Reading a nanobody interface with CBR-TTR-38

The target is CBR-TTR-38, a protein from nematodes of the family Rhabditidae, and the chain shown may be just one domain of it.

Target sequence: MEFPIFLYFLLPLVFTFRDQIVGVRGKLTCNNRLLQGATIRLIEKNYIGPDVILAENKTNFQGSYEVVGKGRGMLEMNVFLRMFHDCDDKVIPCQRTVSLRIPSTYITRGTTVNNYFDAGTMNMAFRYPDEQRSCTDRIFS

Its site centres on the stretch from Phe117 to Pro129, where a strand, Thr121 to Asn123, runs between two loops. Lys27, Asn31, Asn32, Leu100 and Pro103 lie nearby. The binder is a nanobody, numbered sequentially along its chain, with binding loops CDR1, CDR2 and CDR3.

Starting binder: QVQLQESGGGLVQAGGSLRLSCAVSGITFSSYTMYWYRQAPGKQRELVAIIFPAGVTIYADSAKGRFTISRDNTKNTVYLQMDNLKPEDTAVYYCNAADDVGNYWGQGTQVTVSS

Computed backbone of the complex, before any changes:
Amino acid sequence: MEFPIFLYFLLPLVFTFRDQIVGVRGKLTCNNRLLQGATIRLIEKNYIGPDVILAENKTNFQGSYEVVGKGRGMLEMNVFLRMFHDCDDKVIPCQRTVSLRIPSTYITRGTTVNNYFDAGTMNMAFRYPDEQRSCTDRIFS
Amino acid sequence: QVQLQESGGGLVQAGGSLRLSCAVSGITFSSYTMYWYRQAPGKQRELVAIIFPAGVTIYADSAKGRFTISRDNTKNTVYLQMDNLKPEDTAVYYCNAADDVGNYWGQGTQVTVSS
């Protein structure tokens, strides 16, 4: 039995409709110093169930990062950019953590990032409103 | 040379409104995160609001619901609309940006809220 040609073209569209993608760029400093080696995560926060790490990277020698996270589902992802760093934190083992919710307009249905969220240059020596410390098990697990 | 120039400060009665502006030159403004800080006499400088290049905003608890940060990339200007002003909002307000070369501040604009 032959399928209609328009149905054949519709199948890939249905599958890509469940795909979601988000891209984030930025740079971190600590006052006048480039903040290399800071951990950058894109986190999907779920209403039910555990948070999911969509992507992870570290800032490079210029303090720059790019992360691209992908997910699948009919519900729009709830995405947070999370930055772990030790600016002005010399020997303390737990890292300072700053989280930003990514607006849903930057979450694109499909597999290609069309509009990166540009966080710009953030000076991590400043205190951010939602800032916390994280003694995450990434070091101990 | 990077220059940030605040304006729009002044004396206003409690409950009133002011709109601060910060004109920026010497950088590609549209690619910078912009900050508003304030400093009351005898106190440490504190964050008020942040606006990212993409237009996402973050507010300090003291500013939420009363202040609005915005930007106009065609005028290289960031704004702080301040509504329902209170005497405790009295401070010098500074705009700020930073990159890998420097940390740039304006001279500040005085906001005074009388009861």

Every structure and every change in binding here is computed, not measured. Each trial alters the working design, the best binder so far, and is compared with it.

The first trial is Pro53Phe, in CDR2, and its predicted consequence is a large loss of binding. Proline rests against the target's Gly120, whereas the variant has no reliable pose. Exchanging a compact, rigid residue for a bulky one may unsettle the loop.

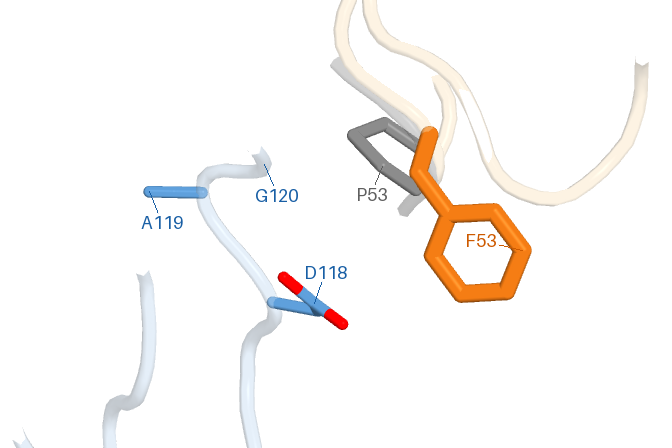
Pro53Phe near target Asp118, Ala119 and Gly120, with the old side chain gray, the new one orange and target residues blue. These views use one predicted model apiece and draw its polar contacts as dashes; the text goes by what most predictions agree on, which may be fewer bonds.

With Met34Leu/Pro53Phe/Asp99Thr in place, predicted binding rises. Phe53 grazes the target's Asp118, and position 34 in CDR1 still makes no steady contact. In CDR3, Thr99 brushes target Thr121 and Ala98 now packs against it, while Asp100 loses its salt bridge to target Lys27. Since Phe53 fares badly alone, one or both companions presumably make the difference. All three changes are carried forward.

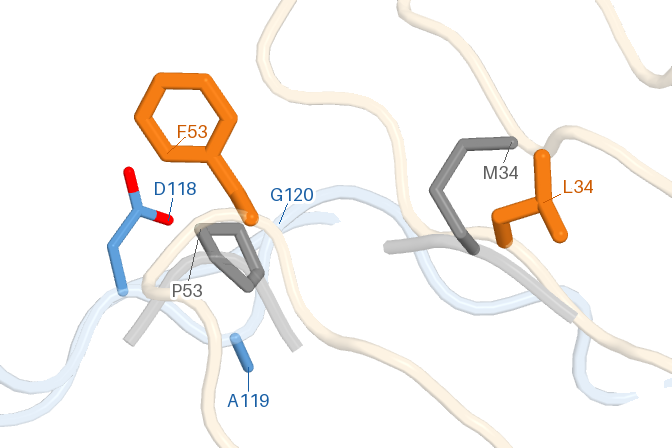
Pro53Phe and Met34Leu, with target Asp118 to Gly120.

The Val56Ala/Thr99Asp/Asn103Glu variant is predicted to bind far less tightly than the working design. No dependable pose emerges. Alanine shortens a CDR2 side chain that packs against target Pro103 and Phe117, and the other changes add negative charges to CDR3. This trial cannot separate their effects.

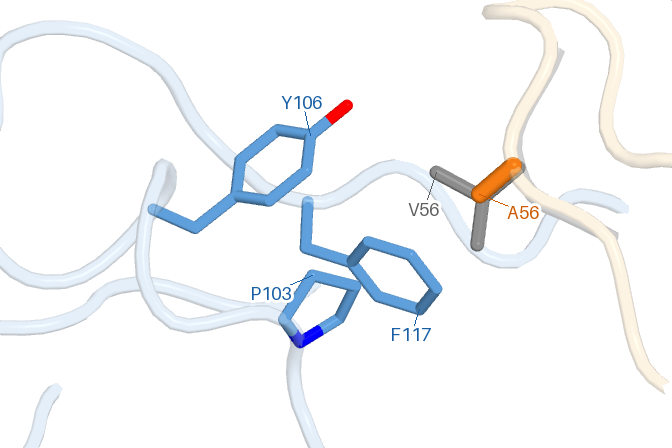
Val56Ala laid onto the earlier pose, with target Pro103, Tyr106 and Phe117.

What Ser31Arg/Tyr32Ser does to modelled binding is strengthen it. In CDR1, Arg31 keeps serine's backbone hydrogen bond with target Thr121 and adds a salt bridge to target Asp118. Ser32 lightly touches Thr121, and the binder's Thr33 gains its own backbone bond to that residue. Charge pairing and closer strand pairing plausibly outweigh some lost packing. Both changes join the working design.

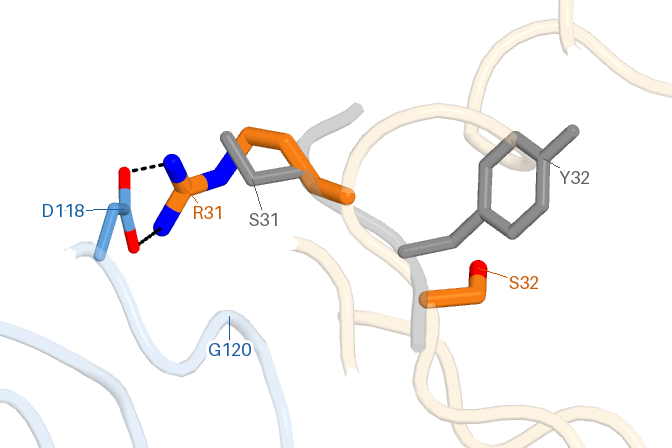
Ser31Arg and Tyr32Ser, with target Asp118 and Gly120.

Under Gly102Tyr, the interface is expected to become much weaker. Either residue at this CDR3 position only skims target Asn32, but with tyrosine the binder shifts. The Arg31 salt bridge disappears, as do the CDR1 backbone bonds to target Thr121. The loop may need glycine's small size or flexibility.

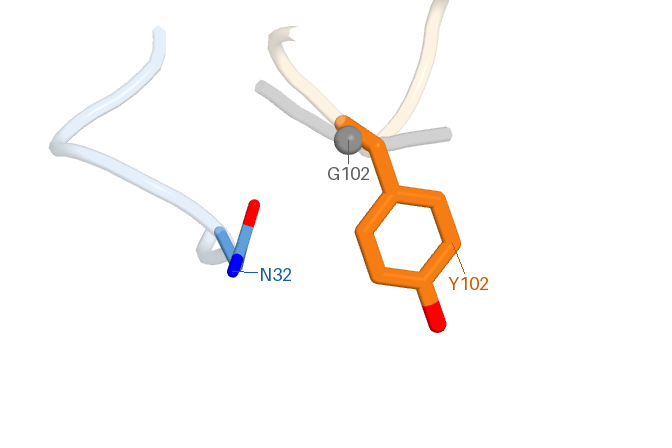
Gly102Tyr beside target Asn32.

For Asn96Thr, the computed consequence is a loss. Both side chains, at the base of CDR3, pack against target Phe126, but the binder's Thr33 loses its backbone bond to target Thr121. Threonine branches close to the main chain, which could disturb how the binder sits.

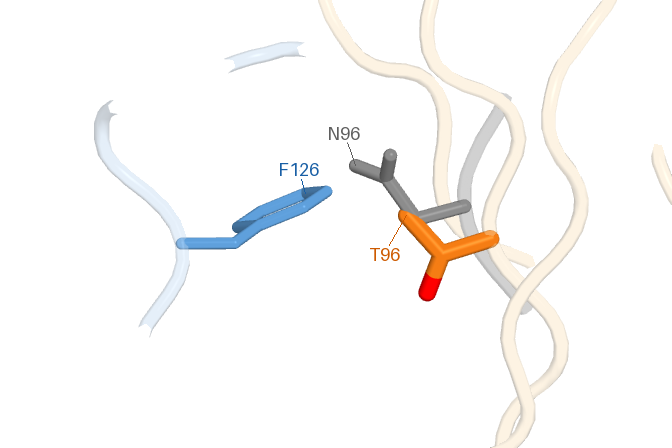
Asn96Thr beside target Phe126.

With Ile50Lys/Phe52Tyr/Ala54Phe in CDR2, predicted binding falls sharply. The variant cannot be placed with confidence. The original residues cover a largely hydrophobic patch on the target: Ile50 meets Tyr128, Phe52 meets Leu100, Met122 and Tyr128, and Ala54 meets Phe117. Adding a charge, a hydroxyl and a ring probably asks too much of this surface.

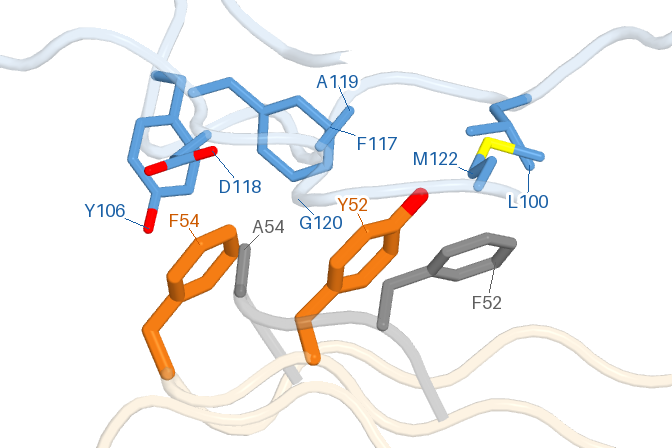
Phe52Tyr and Ala54Phe, with target Leu100, Tyr106, Phe117 to Gly120 and Met122.

The Tyr35Trp variant is modelled as binding much less tightly. Tyrosine, in CDR1, packs against target Phe126 and Tyr128 and hydrogen-bonds to Tyr128 and the backbone of target Asn123. Tryptophan keeps the packing but lacks the hydroxyl and loses both bonds. The backbone pairing with target Thr121 also goes, and new hydrogen bonds from the binder's Asn103 apparently cannot compensate.

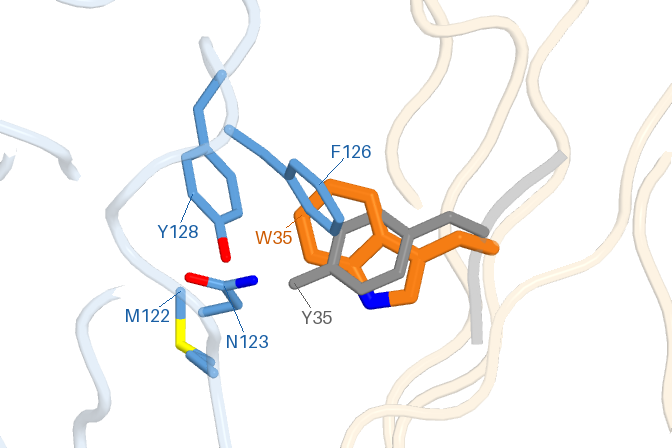
Tyr35Trp, with target Met122, Asn123, Phe126 and Tyr128.

Ser32Ala/Tyr59Trp/Asp100Asn greatly weakens predicted binding. Beforehand, Ser32 grazes target Thr121, Tyr59 in CDR2 grazes target Pro129, and Asp100 hydrogen-bonds to Thr121. The variant yields no trustworthy pose, so the contacts cannot show which change is responsible.

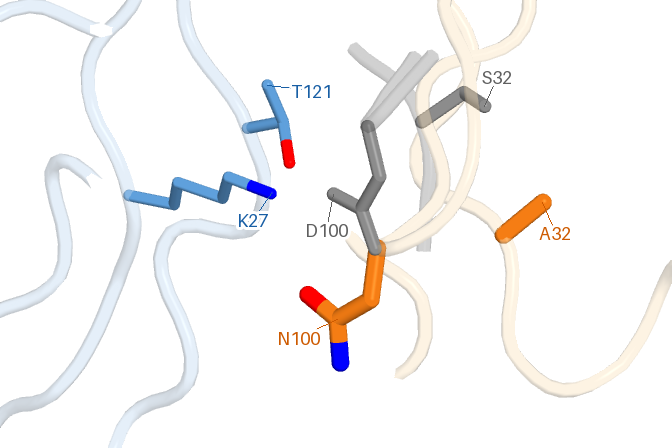
Asp100Asn and Ser32Ala, with target Lys27 and Thr121.

Under Asn103Glu alone, the modelled interface becomes far weaker. Asparagine makes a backbone hydrogen bond to target Asn32, while the glutamate variant finds no convincing pose. A longer, negative side chain seems ill suited to this neutral, polar corner, and may also account for the earlier triple change that included it.

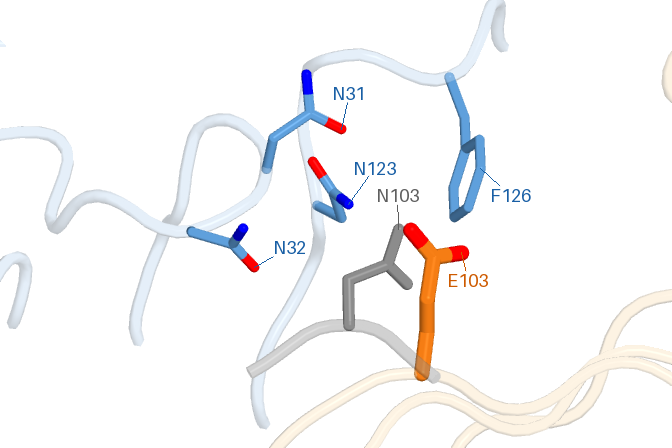
Asn103Glu, with target Asn31, Asn32, Asn123 and Phe126.

The predicted consequence of Phe52Leu is a large gain. Phenylalanine packs against target Leu100, Met122 and Tyr128, but leucine only against Met122, so the contacts alone do not explain the result. A smaller, more adaptable hydrophobic side chain may let the surrounding interface settle better. Leu52 enters the working design.

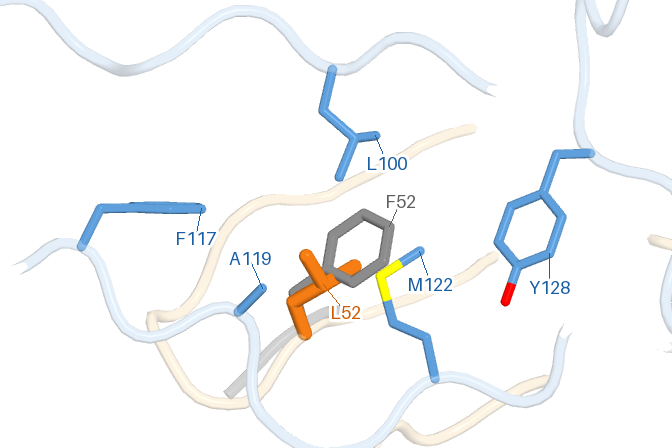
Phe52Leu, with target Leu100, Phe117, Ala119, Met122 and Tyr128.

With Phe53Thr/Ala54Met in place, computed binding falls. Threonine replaces packing against target Asp118 with a hydrogen bond to its backbone. Methionine reaches beyond alanine's partner, target Phe117, to Tyr106 and Asp118. These look like useful additions, and the contacts leave the loss unexplained.

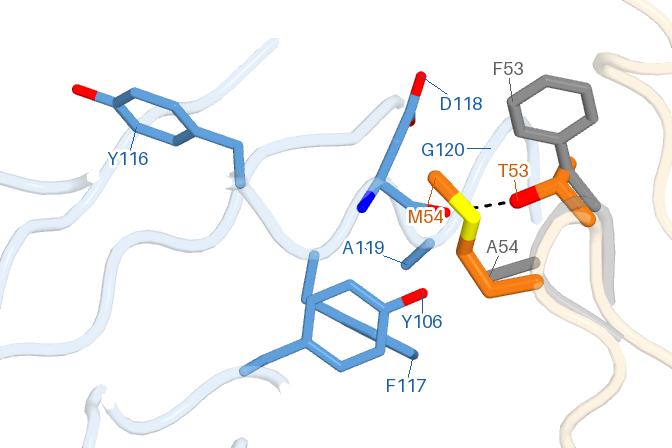
Ala54Met and Phe53Thr, with target Tyr106 and Tyr116 to Gly120.

The Phe53Ile/Val101Ala/Asn103Asp variant is expected to bind far less tightly. Ile53 packs against target Asp118 and Gly120, and position 101 in CDR3 remains without a steady partner. Asp103 keeps asparagine's hydrogen bond to target Asn123 but loses its contacts with target Asn31 and Asn32. The CDR1 backbone bonds to target Thr121 vanish, which may matter more than a new salt bridge from binder Lys64 to target Asp130.

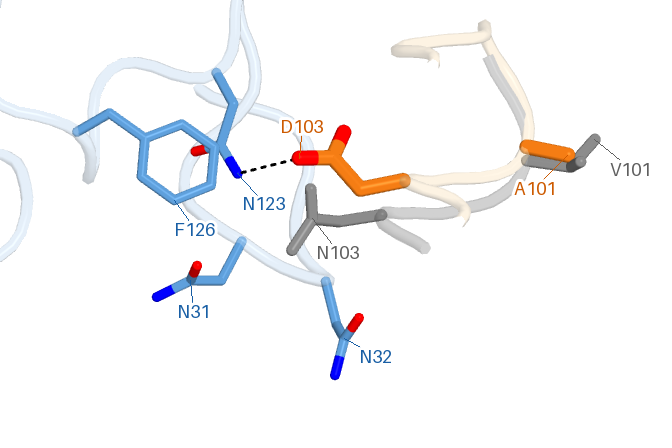
Asn103Asp and Val101Ala, with target Asn31, Asn32, Asn123 and Phe126.

What Tyr35His/Tyr59Lys/Asp100Trp does to predicted binding is weaken it severely. No reliable pose results. Histidine may be too short to reproduce tyrosine's bonds to target Asn123 and Tyr128. However, tryptophan also replaces the aspartate bonded to target Thr121, and lysine adds charge near target Pro129, so the cause stays open.

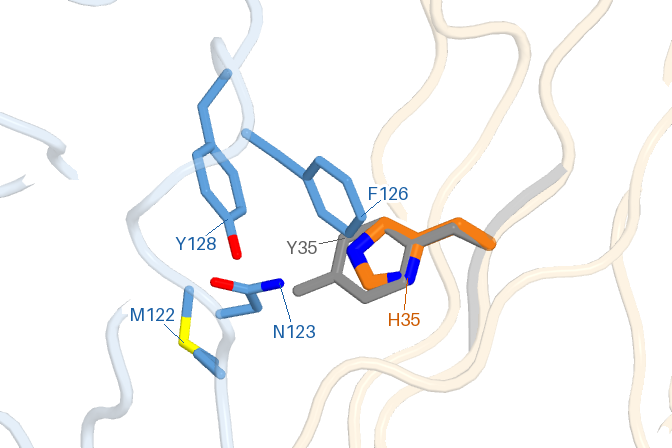
Tyr35His laid onto the earlier pose, with target Met122, Asn123, Phe126 and Tyr128.

Under Ser32Asn/Phe53Leu/Tyr59Arg, the computed interface becomes much weaker. Positions 32 and 59 keep their glancing contacts, and Leu53 packs against target Gly120 as well as Asp118. The binder's Asp100 regains its salt bridge to target Lys27, while Asn103 stops packing against target Asn31. These modest differences do not explain so large a loss.

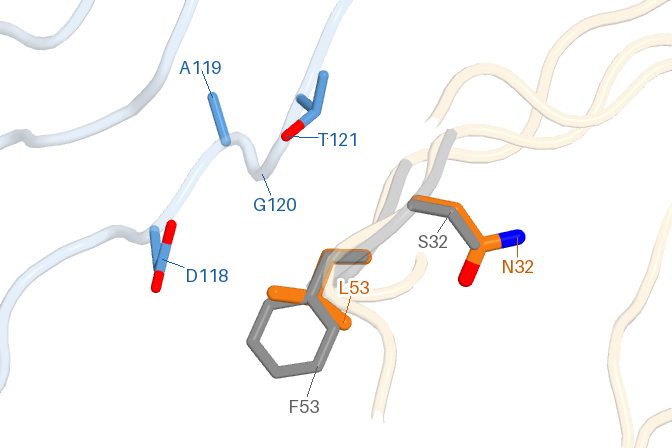
Phe53Leu and Ser32Asn, with target Asp118 to Thr121.

Arg31Ser/Thr99Asp brings a large predicted loss. Both changes restore starting residues. Ser31 merely brushes target Gly120 and Thr121, giving up arginine's backbone bond and its salt bridge to target Asp118, while Asp99 touches the target as lightly as threonine does. The bridge from binder Asp100 to target Lys27 returns. Losing arginine is the likelier cause, though it is not tested alone.

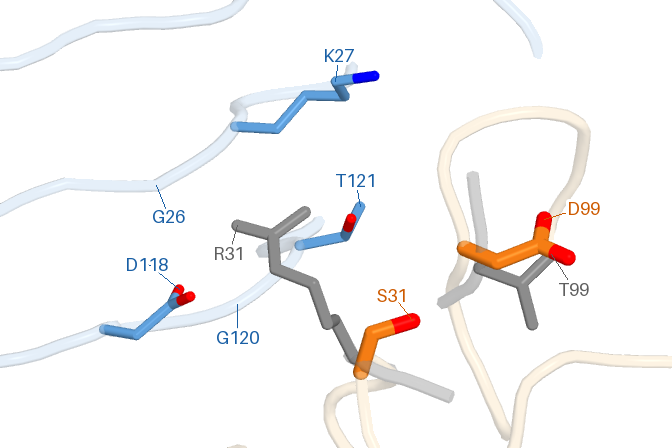
Arg31Ser and Thr99Asp, with target Gly26, Lys27, Asp118, Gly120 and Thr121.

The best design overall carries Ser31Arg/Tyr32Ser/Met34Leu/Phe52Leu/Pro53Phe/Asp99Thr. It is predicted to bind far better than the starting nanobody, with a confidently modelled interface.

Final binder: QVQLQESGGGLVQAGGSLRLSCAVSGITFSRSTLYWYRQAPGKQRELVAIILFAGVTIYADSAKGRFTISRDNTKNTVYLQMDNLKPEDTAVYYCNAATDVGNYWGQGTQVTVSS

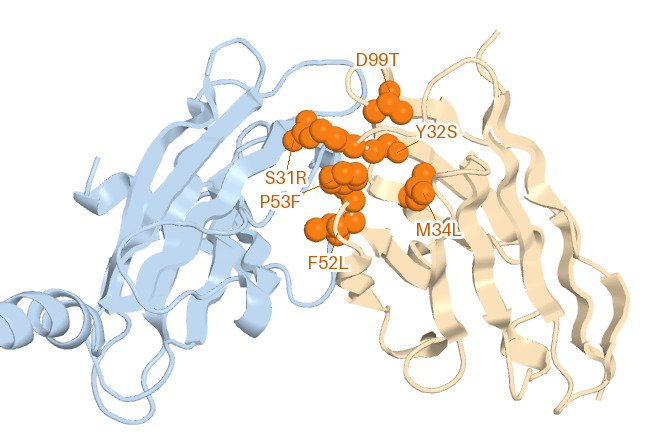
The final complex, with the target pale blue, the binder pale orange and side chains that differ from the start as orange spheres.

The predictions favor a binder that pairs its CDR1 backbone, at positions 31 and 33, with the target's Thr121, and offers arginine at 31 to the target's Asp118. They favor tyrosine at 35, supplying both a ring and a hydroxyl, with the binder's Tyr37, Asn96 and Trp105 also packing against target Phe126. The target's hydrophobic patch appears to suit modest nonpolar side chains: Ile50, Ala54, Val56, Ile58 and, on the clearest evidence, leucine rather than phenylalanine at 52. In CDR3, the preference is for glycine at 102 and neutral asparagine at 103.

The predictions argue against bulkier rings at 35 and 102, branching at 96, an acidic residue at 103, and changes that loosen the backbone pairing. Extra contacts are no guarantee of improvement: every variant that restores the salt bridge to target Lys27 is predicted to bind less tightly than the working design.